The target is a LytR/AlgR family response regulator transcription factor from Negativibacillus.

Target sequence: MLSVIICDDSYEINDDLFEIIEEYFRQKEIPVVIQQYYDSKKLIETMPFFDIMFLDIEMPQYNGIEVAKAFRKKSSWGQIIYVTSYAQYAQTAYSVHAFGYITKPVNENSISSILDEALKYLGKKSPHNRLSIMTEMGVKHVAIEDIYYFETYERKVRMVSKDGKYIFKGTIEEIYKKIDQSIFACPHQSFLVNFLHIDYLKGYDIFIDNGDLIPLSQKRTVEFKKKYYDFLEDTYYMI

Starting minibinder sequence: MRYVKESIIMASGLWILIESPEDPEDGDTAKVKIRTPEGEEREASAKVVVMENGNYTYILLLPEDIREQLERELEELAKQ

Modelled complex:
């Protein structure tokens, strides 16, 4: 499910962008979450996952260039599109690996055109590095890289992630069937572990890089280790 | 007062719009607007939950039929 972020301190421009972008995705029938930010400080403090970000440059607390640099220190993923009154920012957009920029005033045609190109680009890259789940705390959109593991919790599932723990209906087996099995595997009937966050294996223990310890059952050891070593080989050979 | 918006759009045309007060406190109420795939407009609410890192999320208080439809569509996306 795509994540689109809009950040502009102008309520009018931000709301106009929101409506235009909503209509684009609705007409295309593409599943999306669109999140609005009026405040660049709140955006930086949140550091949300995004596939596409529409970002104003001139903002009072952090300007859009500072925002983009902060996000790029964390990850190179995602397409940043500047929305600005000033064409002179084109050189700066290049230095932060921006996808492009749009001059104000915004309109449906310019937004549709740049979204068409952004979607083509994303379709050529790894397309599914996030998960969207209905939890007891609402719909949660989480980057795969932020998930440590899932565990059985009081006849439900608990997702343990960098920004918290979230409970939802299901079983470990049901999630495993629906998730990318090249990245996740079950070392134990009660756990589904993200290979990205395995620090090391020792005996029948899996050490997660958040400090947690997950059991590796003897019955599952051979299959789990094979999948994990295949993941390591694929991850380091594909760069 | 201005609202901060979050929109969820599904392939079926199910549309959920969350309108939260700017800078909400834990337990604040956000408005929820819904359009079904059939074009029916509905209203609901959400509870703002402020997390340890200062970020916040929403507990959506959706009608049961809407919640079930959203869950089914999210499950179908996970199979891709």
């Amino acid at each position: 499910m795509l994540s689109v972020i809009i950040c502009d301190d102008s309520y009018e421009i931000n709301d106009d962008l929101f409506e235009i972008i909503e209509e684009y995705f609705r007409q295309k029938e593409i599943p999306v979450v669109i999140q609005q930010y009026y405040d660049s400080k709140k955006l930086i403090e949140t550091m949300p996952f995004f596939d596409i970000m529409f970002l104003d440059i001139e903002m009072p607390q952090y300007n859009g260039i500072e925002v983009a640099k902060a996000f790029r220190k964390k990850s190179s993923w995602g397409q940043i599109i500047y929305v600005t009154s000033y064409a002179q920012y084109a050189q700066t957009a290049y230095s932060v690996h921006a996808f492009g920029y749009i001059t104000k005033p915004v309109n449906e045609n310019s937004i549709s055109s740049i979204l068409d190109e952004a979607l083509k680009y994303l379709g050529k890259k790894s397309p599914h590095n996030r998960l969207s789940i209905m939890t007891e705390m609402g719909v949660k959109h989480v980057a795969i890289e932020d998930i440590y593991y899932f565990e059985t919790y009081e006849r439900k599932v608990r997702m343990v992630s960098k920004d918290g723990k979230y409970i939802f209906k299901g079983t470990i087996e049901e999630i495993y069937k629906k998730i990318d099995q090249s990245i996740f595997a079950c070392p134990h009937q009660s756990f589904l572990v993200n290979f990205l966050h395995i620090d090391y294996l020792k005996g029948y223990d899996i050490f997660i890089d958040n400090g947690d310890l997950i059991p590796l059952s003897q019955k599952r050891t051979v299959e789990f280790k094979k999948k994990y070593y295949d993941f390591l080989e694929d991850t380091y050979y594909m760069i | 007062m201005r609202y901060v918006k979050e929109s969820i759009i599904m392939a079926s045309g199910l549309w959920i719009l969350i309108e939260s007060p700017e800078d909400p406190e834990d337990g604040d109420t956000a408005k929820v607007k819904i359009r079904t795939p059939e074009g029916e407009e509905r209203e609901a609410s959400a509870k703002v939950v402020v997390m340890e890192n200062g970020n916040y999320t929403y507990i959506l208080l959706l009608p049961e039929d809407i919640r079930e439809q959203l869950e089914r569509e999210l499950e179908e996306l996970a199979k891709q």

All structures and changes in binding described here are computed predictions, not measurements.

## Candidate 1

The pair p.Lys5Val + p.Met51Trp is predicted to be severely damaging. In the starting design, Lys5 sits in the binder's first strand, lying against target Phe18 and Gln36 and pairing backbones with the latter, while binder Met51 meets target Tyr166. The candidate has no reliable modelled complex. Valine may be too short or tryptophan too bulky, but their effects cannot be separated.

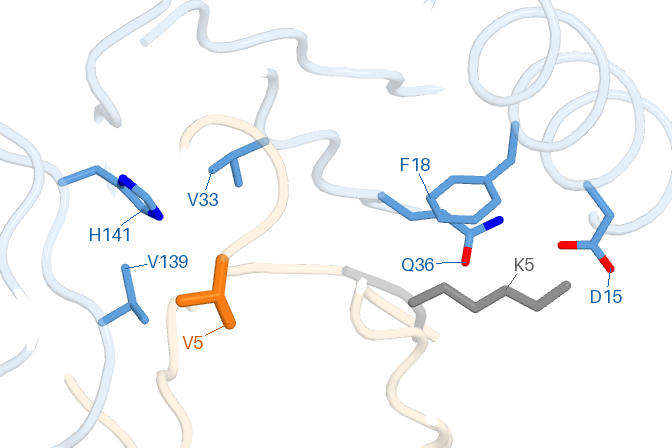
p.Lys5Val overlaid on the earlier pose near target Asp15, Phe18 and Gln36, with the old side chain gray, the new one orange and target residues blue. In every panel, a dashed line is a polar contact in that particular model; a bond that most other predictions lack is treated as absent in the text.

## Candidate 2

With p.Arg35Phe + p.Tyr56Leu + p.Leu60Ile, predicted affinity is far lower. Binder Arg35 lies near the like-charged target Arg26, Tyr56 grazes target Lys42, and Leu60 skims target Gly138 and Val139. Removing a repulsion could have helped, yet no dependable pose emerges. All three are strand positions, so a disturbed binder sheet is one possibility.

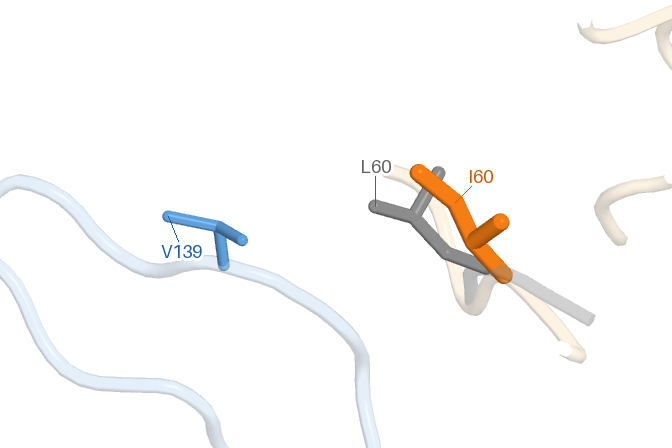
p.Leu60Ile overlaid on the earlier pose beside target Val139.

## Candidate 3

On its own, p.Lys5Tyr greatly reduces predicted binding, and the binder cannot be placed with certainty. Tyrosine could in principle keep the backbone bonds to target Gln36, which suggests that the side chain matters. A rigid, neutral ring seems a poor replacement for a flexible, positive chain beside target Phe18.

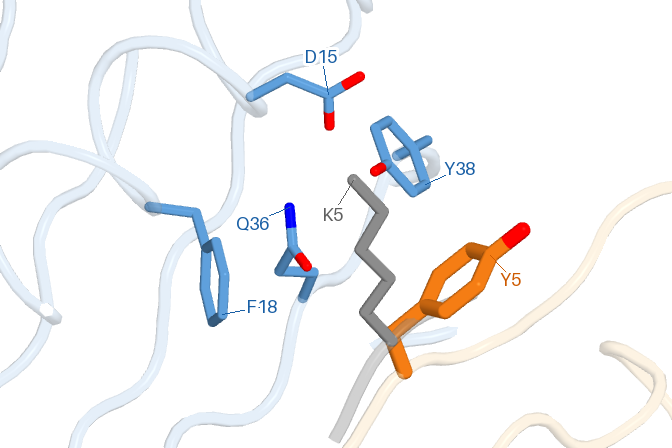
p.Lys5Tyr with target Asp15, Phe18, Gln36 and Tyr38.

## Candidate 4

Predicted binding is reduced by p.Glu22Val + p.Met51Gln. The binder's Glu22, in a loop, hydrogen-bonds to target Tyr11, which a valine side chain cannot do. Glutamine puts a polar amide where methionine meets target Tyr166. Either could be costly, and the modelled complex is too uncertain to show which.

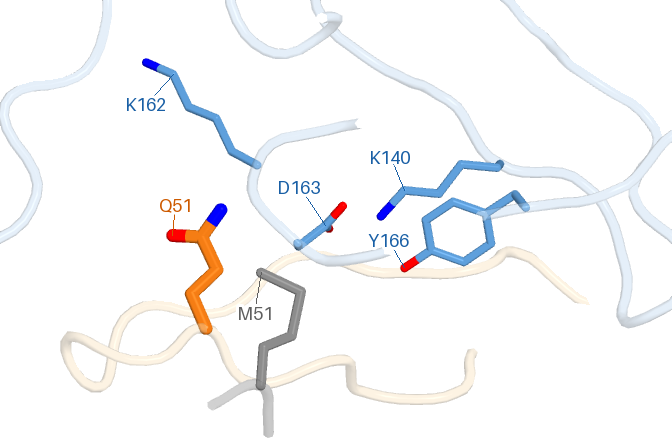
p.Met51Gln near target Lys140, Asp163 and Tyr166.

## Candidate 5

The combination p.Val4Glu + p.Glu71Pro + p.Leu74Val gives much lower predicted affinity. Binder Val4 rests on target Gln36 and Tyr38. In the binder's helix, Glu71 touches target Met134, and Leu74 reaches target Met1, Met134 and Val139. No trustworthy pose remains; proline may break the helix, while the other substitutions weaken nonpolar contacts.

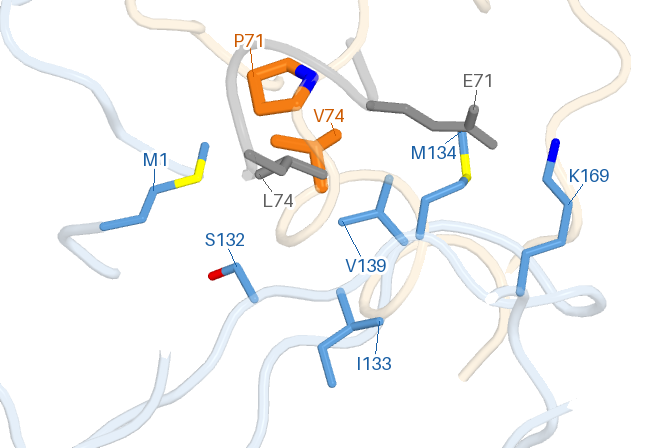
p.Leu74Val and p.Glu71Pro overlaid on the earlier pose near target Met1, Met134 and Val139.

## Candidate 6

Together, p.Ala11Pro + p.Met51Leu are predicted to be highly damaging, leaving the binder's placement unresolved. Binder Ala11 lies against target Pro31 in the loop after the first strand, which proline could constrain. Branched leucine may also fit target Tyr166 less well than methionine. Every candidate so far that alters Met51 carries another substitution, so its role is unsettled.

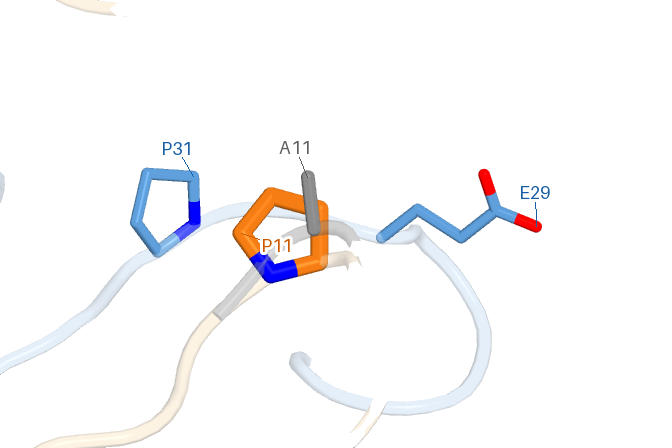
p.Ala11Pro beside target Glu29 and Pro31.

## Candidate 7

The substitution p.Trp15Arg is predicted to be tolerated, with binding about unchanged. In the binder's second strand, tryptophan touches and hydrogen-bonds to target Glu22; arginine keeps the contact and forms a salt bridge. Binder Arg35 also bridges to that glutamate, and binder Ile9 gains contact with target Ile34. The new interactions may merely offset the lost ring, and the starting design remains the best so far.

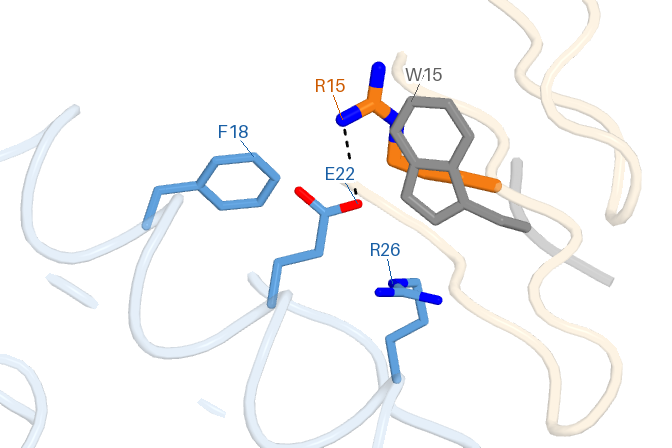
p.Trp15Arg with target Phe18, Glu22 and Arg26.

## Candidate 8

Predicted affinity is sharply lower with p.Ile9Gln. Binder Ile9 nestles against target Glu22 and Val32 and pairs with the Val32 backbone. With glutamine there is no credible pose, suggesting that this position needs a hydrophobic side chain and poorly accommodates a partly buried amide.

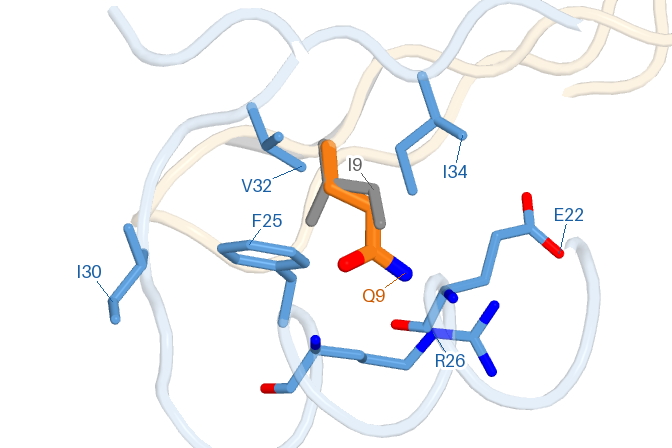
p.Ile9Gln overlaid on the earlier pose among target Glu22, Phe25, Arg26 and Val32.

## Candidate 9

For p.Arg2Gln + p.Lys5Phe + p.Ile8Glu, predicted binding is greatly reduced. Binder Arg2 touches target Tyr11 and forms a salt bridge with target Asp15, which neutral glutamine cannot keep. Position 5 again trades its charge for a ring, and glutamate replaces the isoleucine facing nonpolar target Val139. Any of these could explain why no reliable complex forms in the model.

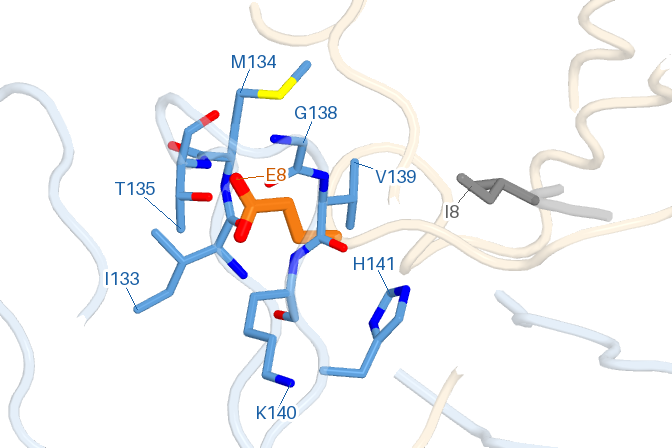
p.Ile8Glu overlaid on the earlier pose near target Met134, Val139 and His141.

## Candidate 10

By itself, p.Lys5Asn is predicted to be very damaging, with no well-defined pose. Asparagine is small and polar, so ring bulk cannot explain all the losses at this position. Lysine's reach along target Phe18 and Gln36, its positive charge, or both are the likelier requirement.

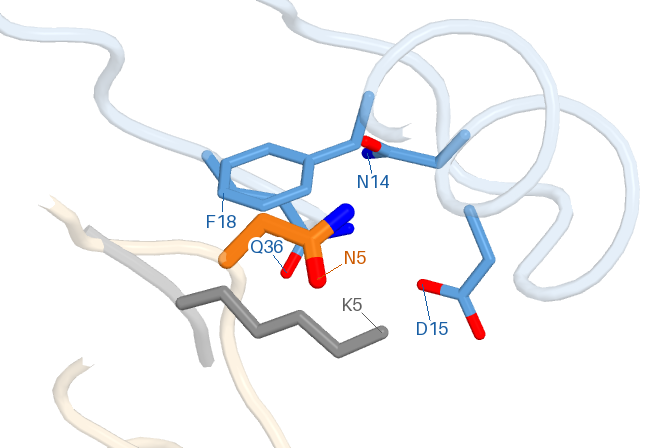
p.Lys5Asn overlaid on the earlier pose near target Asp15, Phe18 and Gln36.

## Candidate 11

Taken alone, p.Ala11Pro lowers predicted affinity, though less severely than in candidate 6. The alanine's contact with target Pro31 gives way to an uncertain placement of the binder. Proline lacks a backbone NH and restricts the chain's angles, which may not suit the exit from the first strand.

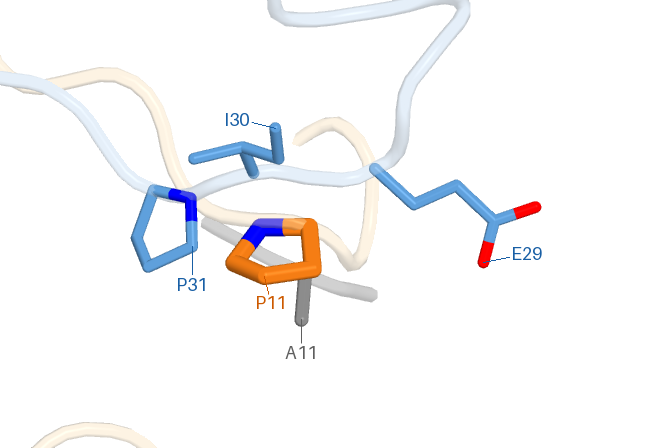
p.Ala11Pro near target Glu29, Ile30 and Pro31.

## Candidate 12

With p.Trp15Arg + p.Ser20Arg + p.Glu52Pro, predicted binding is greatly improved. Binder Arg15 replaces tryptophan's hydrogen bond and packing at target Glu22 with a salt bridge. Positions 20 and 52 have no persistent target contact before or after, and binder Leu70 loses its contact with target Met134.

Since p.Trp15Arg alone changes little, the gain presumably needs at least one of the other two. Proline might stiffen its loop, or the added positive charge might suit the target's acidic surface, but the contacts do not settle this. All three are carried forward in the new best design so far.

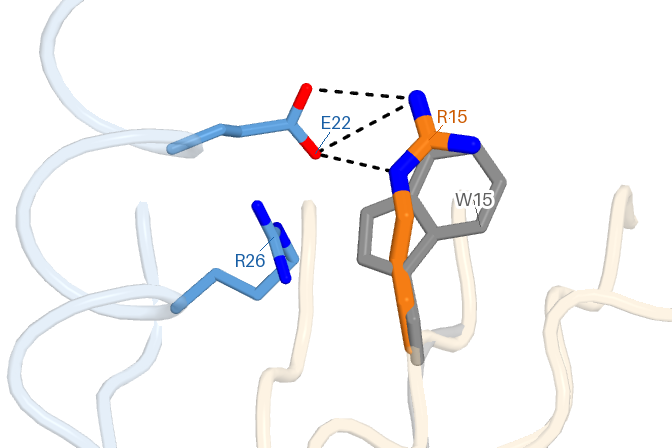
p.Trp15Arg with target Glu22 and Arg26.

## Candidate 13

The substitution p.Ile9Leu is predicted to be advantageous. In the best design so far, isoleucine touches target Glu22, Arg26 and Val32. Leucine exchanges target Glu22 for Phe25 and keeps the rest, including the backbone pairing with Val32, while binder Ser7 stops leaning on target Glu22. Branching farther from the backbone probably fits this hydrophobic patch better, and Leu9 is retained.

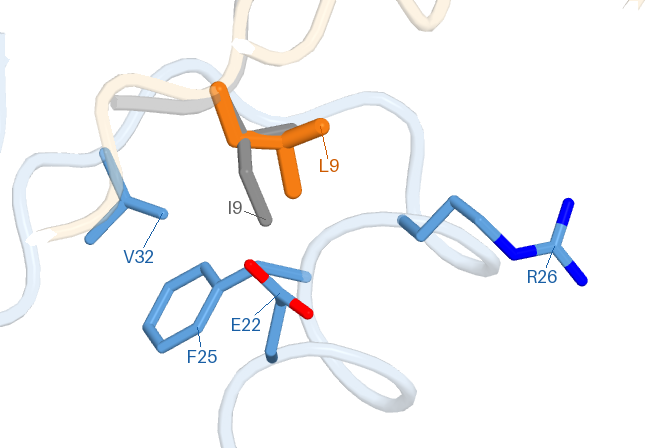
p.Ile9Leu, with the old binder overlaid on the new pose, among target Glu22, Phe25, Arg26 and Val32.

## Candidate 14

Predicted affinity is higher with p.Pro24Ala + p.Ile59Glu. Binder loop position 24 has no lasting target contact in either form. Binder Ile59 touches target Met137, Gly138 and Tyr166, whereas glutamate has no stable partner. Binder Leu60 also loses its packing and backbone pairing with target Val139, and binder Ile8 leaves target His141.

These losses do not explain the gain, though they suggest that this edge of the interface is dispensable. Neither substitution can be credited alone, and both join the best design so far.

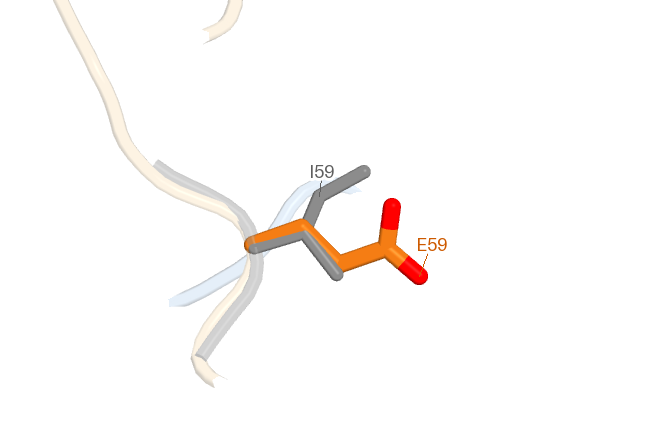
p.Ile59Glu, with the old binder overlaid on the new pose and no target residue close enough to be drawn.

## Candidate 15

Predicted binding is essentially unchanged by p.Lys5Arg. In the best design so far, Lys5 forms a salt bridge with target Asp15 besides its contacts with target Phe18 and Gln36. Arginine preserves these, adding a bridge to target Glu19 and a hydrogen bond to Gln36, and binder Arg2 gains a bridge to target Asp15. A long, positive side chain appears to be enough, with extra polar bonds adding little. Lys5 stays.

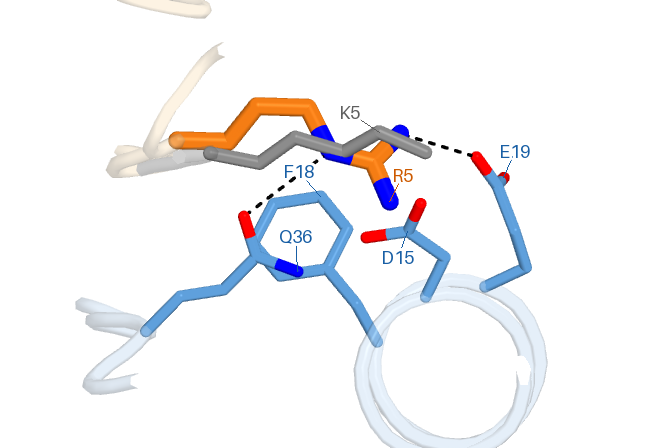
p.Lys5Arg with target Asp15, Phe18, Glu19 and Gln36.

## Candidate 16

The set p.Leu9Ile + p.Ala11Pro + p.Arg15Trp is predicted to be strongly damaging. Binder Ile9 keeps leucine's partners and adds target Glu22, while Pro11 still touches target Pro31. Trp15 offers target Glu22 a hydrogen bond in place of the salt bridge, and binder Lys5 loses its bridge to target Asp15.

The result agrees with the earlier preferences for leucine at 9 and alanine at 11, though the loss cannot be apportioned. Isoleucine reaches target Phe25 here too, so that contact alone is unlikely to explain leucine's advantage.

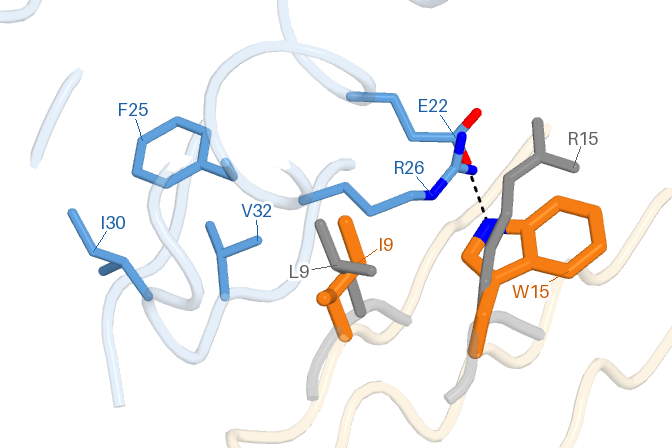
p.Leu9Ile and p.Arg15Trp near target Glu22, Phe25, Arg26 and Val32.

## Candidate 17

Introducing p.Leu17Tyr + p.Ala78Phe makes predicted affinity much lower. Binder Tyr17 keeps leucine's contact with target Phe18 and also touches and hydrogen-bonds to target Glu22. In the binder's helix, Phe78 adds target Leu131 and Ile175 to alanine's contact with target Lys178.

Elsewhere, binder Val4 loses target Gln36 and Tyr38, hydrogen bonding to Tyr38 passes from binder Tyr3 to Arg2 and Lys5, and binder Arg15 nears the like-charged target Arg26. One or both larger rings may be gaining local contacts by displacing the first strand.

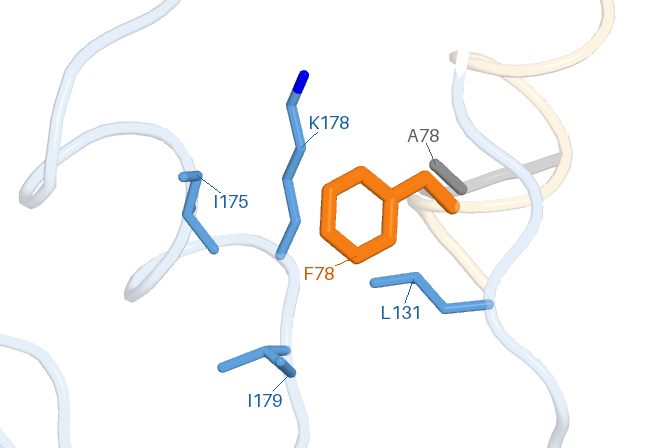
p.Ala78Phe with target Leu131, Ile175, Lys178 and Ile179.

## Candidate 18

With p.Lys5Glu + p.Ala78Val, predicted binding is severely reduced and no reliable pose is found. Glutamate puts a negative charge where binder Lys5 bridges to target Asp15, so repulsion is a likely cause. Valine, less suited to a helix than alanine, may add a cost beside target Lys178.

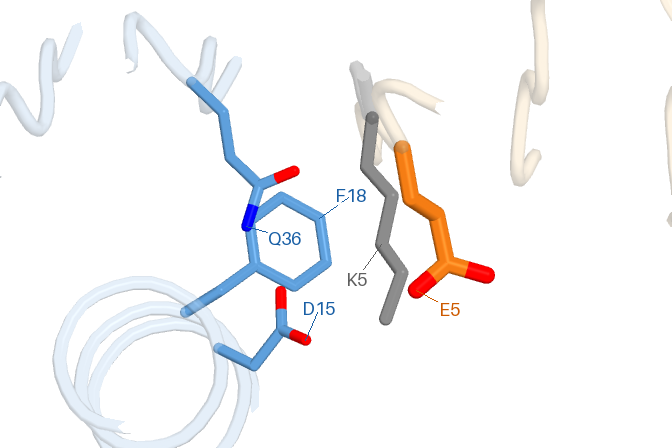
p.Lys5Glu overlaid on the earlier pose near target Asp15, Phe18 and Gln36.

## The resulting design and what the target favors

The best design overall is candidate 14, which carries p.Ile9Leu + p.Trp15Arg + p.Ser20Arg + p.Pro24Ala + p.Glu52Pro + p.Ile59Glu. Its predicted binding is far better than that of the starting design, and its interface is modelled with confidence.

Final sequence: MRYVKESILMASGLRILIERPEDAEDGDTAKVKIRTPEGEEREASAKVVVMPNGNYTYELLLPEDIREQLERELEELAKQ

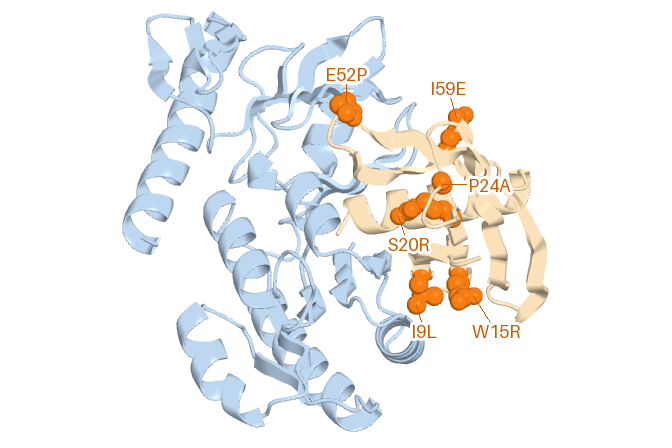
The whole final complex, with the target pale blue, the binder pale orange and side chains that differ from the start as orange spheres.

The predictions favor an interface built on the binder's first strand, with positions 5, 7 and 9 pairing backbones with target Gln36, Ile34 and Val32. Position 5 needs a long, positive side chain, lysine or arginine, to lie along target Phe18 and reach Asp15. Position 9 favors a hydrophobic one, leucine over isoleucine, against target Phe25, Arg26 and Val32. Alanine is preferred to proline at 11, and target Glu22 accepts either arginine or tryptophan at binder position 15.

Nonpolar contacts support this strand, though none is tested alone: binder Val4 on target Gln36 and Tyr38, Leu17 on target Phe18, Met51 on target Met137 and Tyr166, Leu70 on target Met134, and Leu77 on target Met1 and Pro31. Arg20, Ala24, Pro52 and Glu59 are worth keeping in the binder because they arrive with predicted gains, despite making no steady target contact.

The predictions argue against short, aromatic or acidic residues at 5, a polar residue at 9, proline at 11, and aromatic rings at 17 and 78 together. On this target, extra contacts are not enough to raise predicted affinity, and they are best avoided when they unsettle the first strand.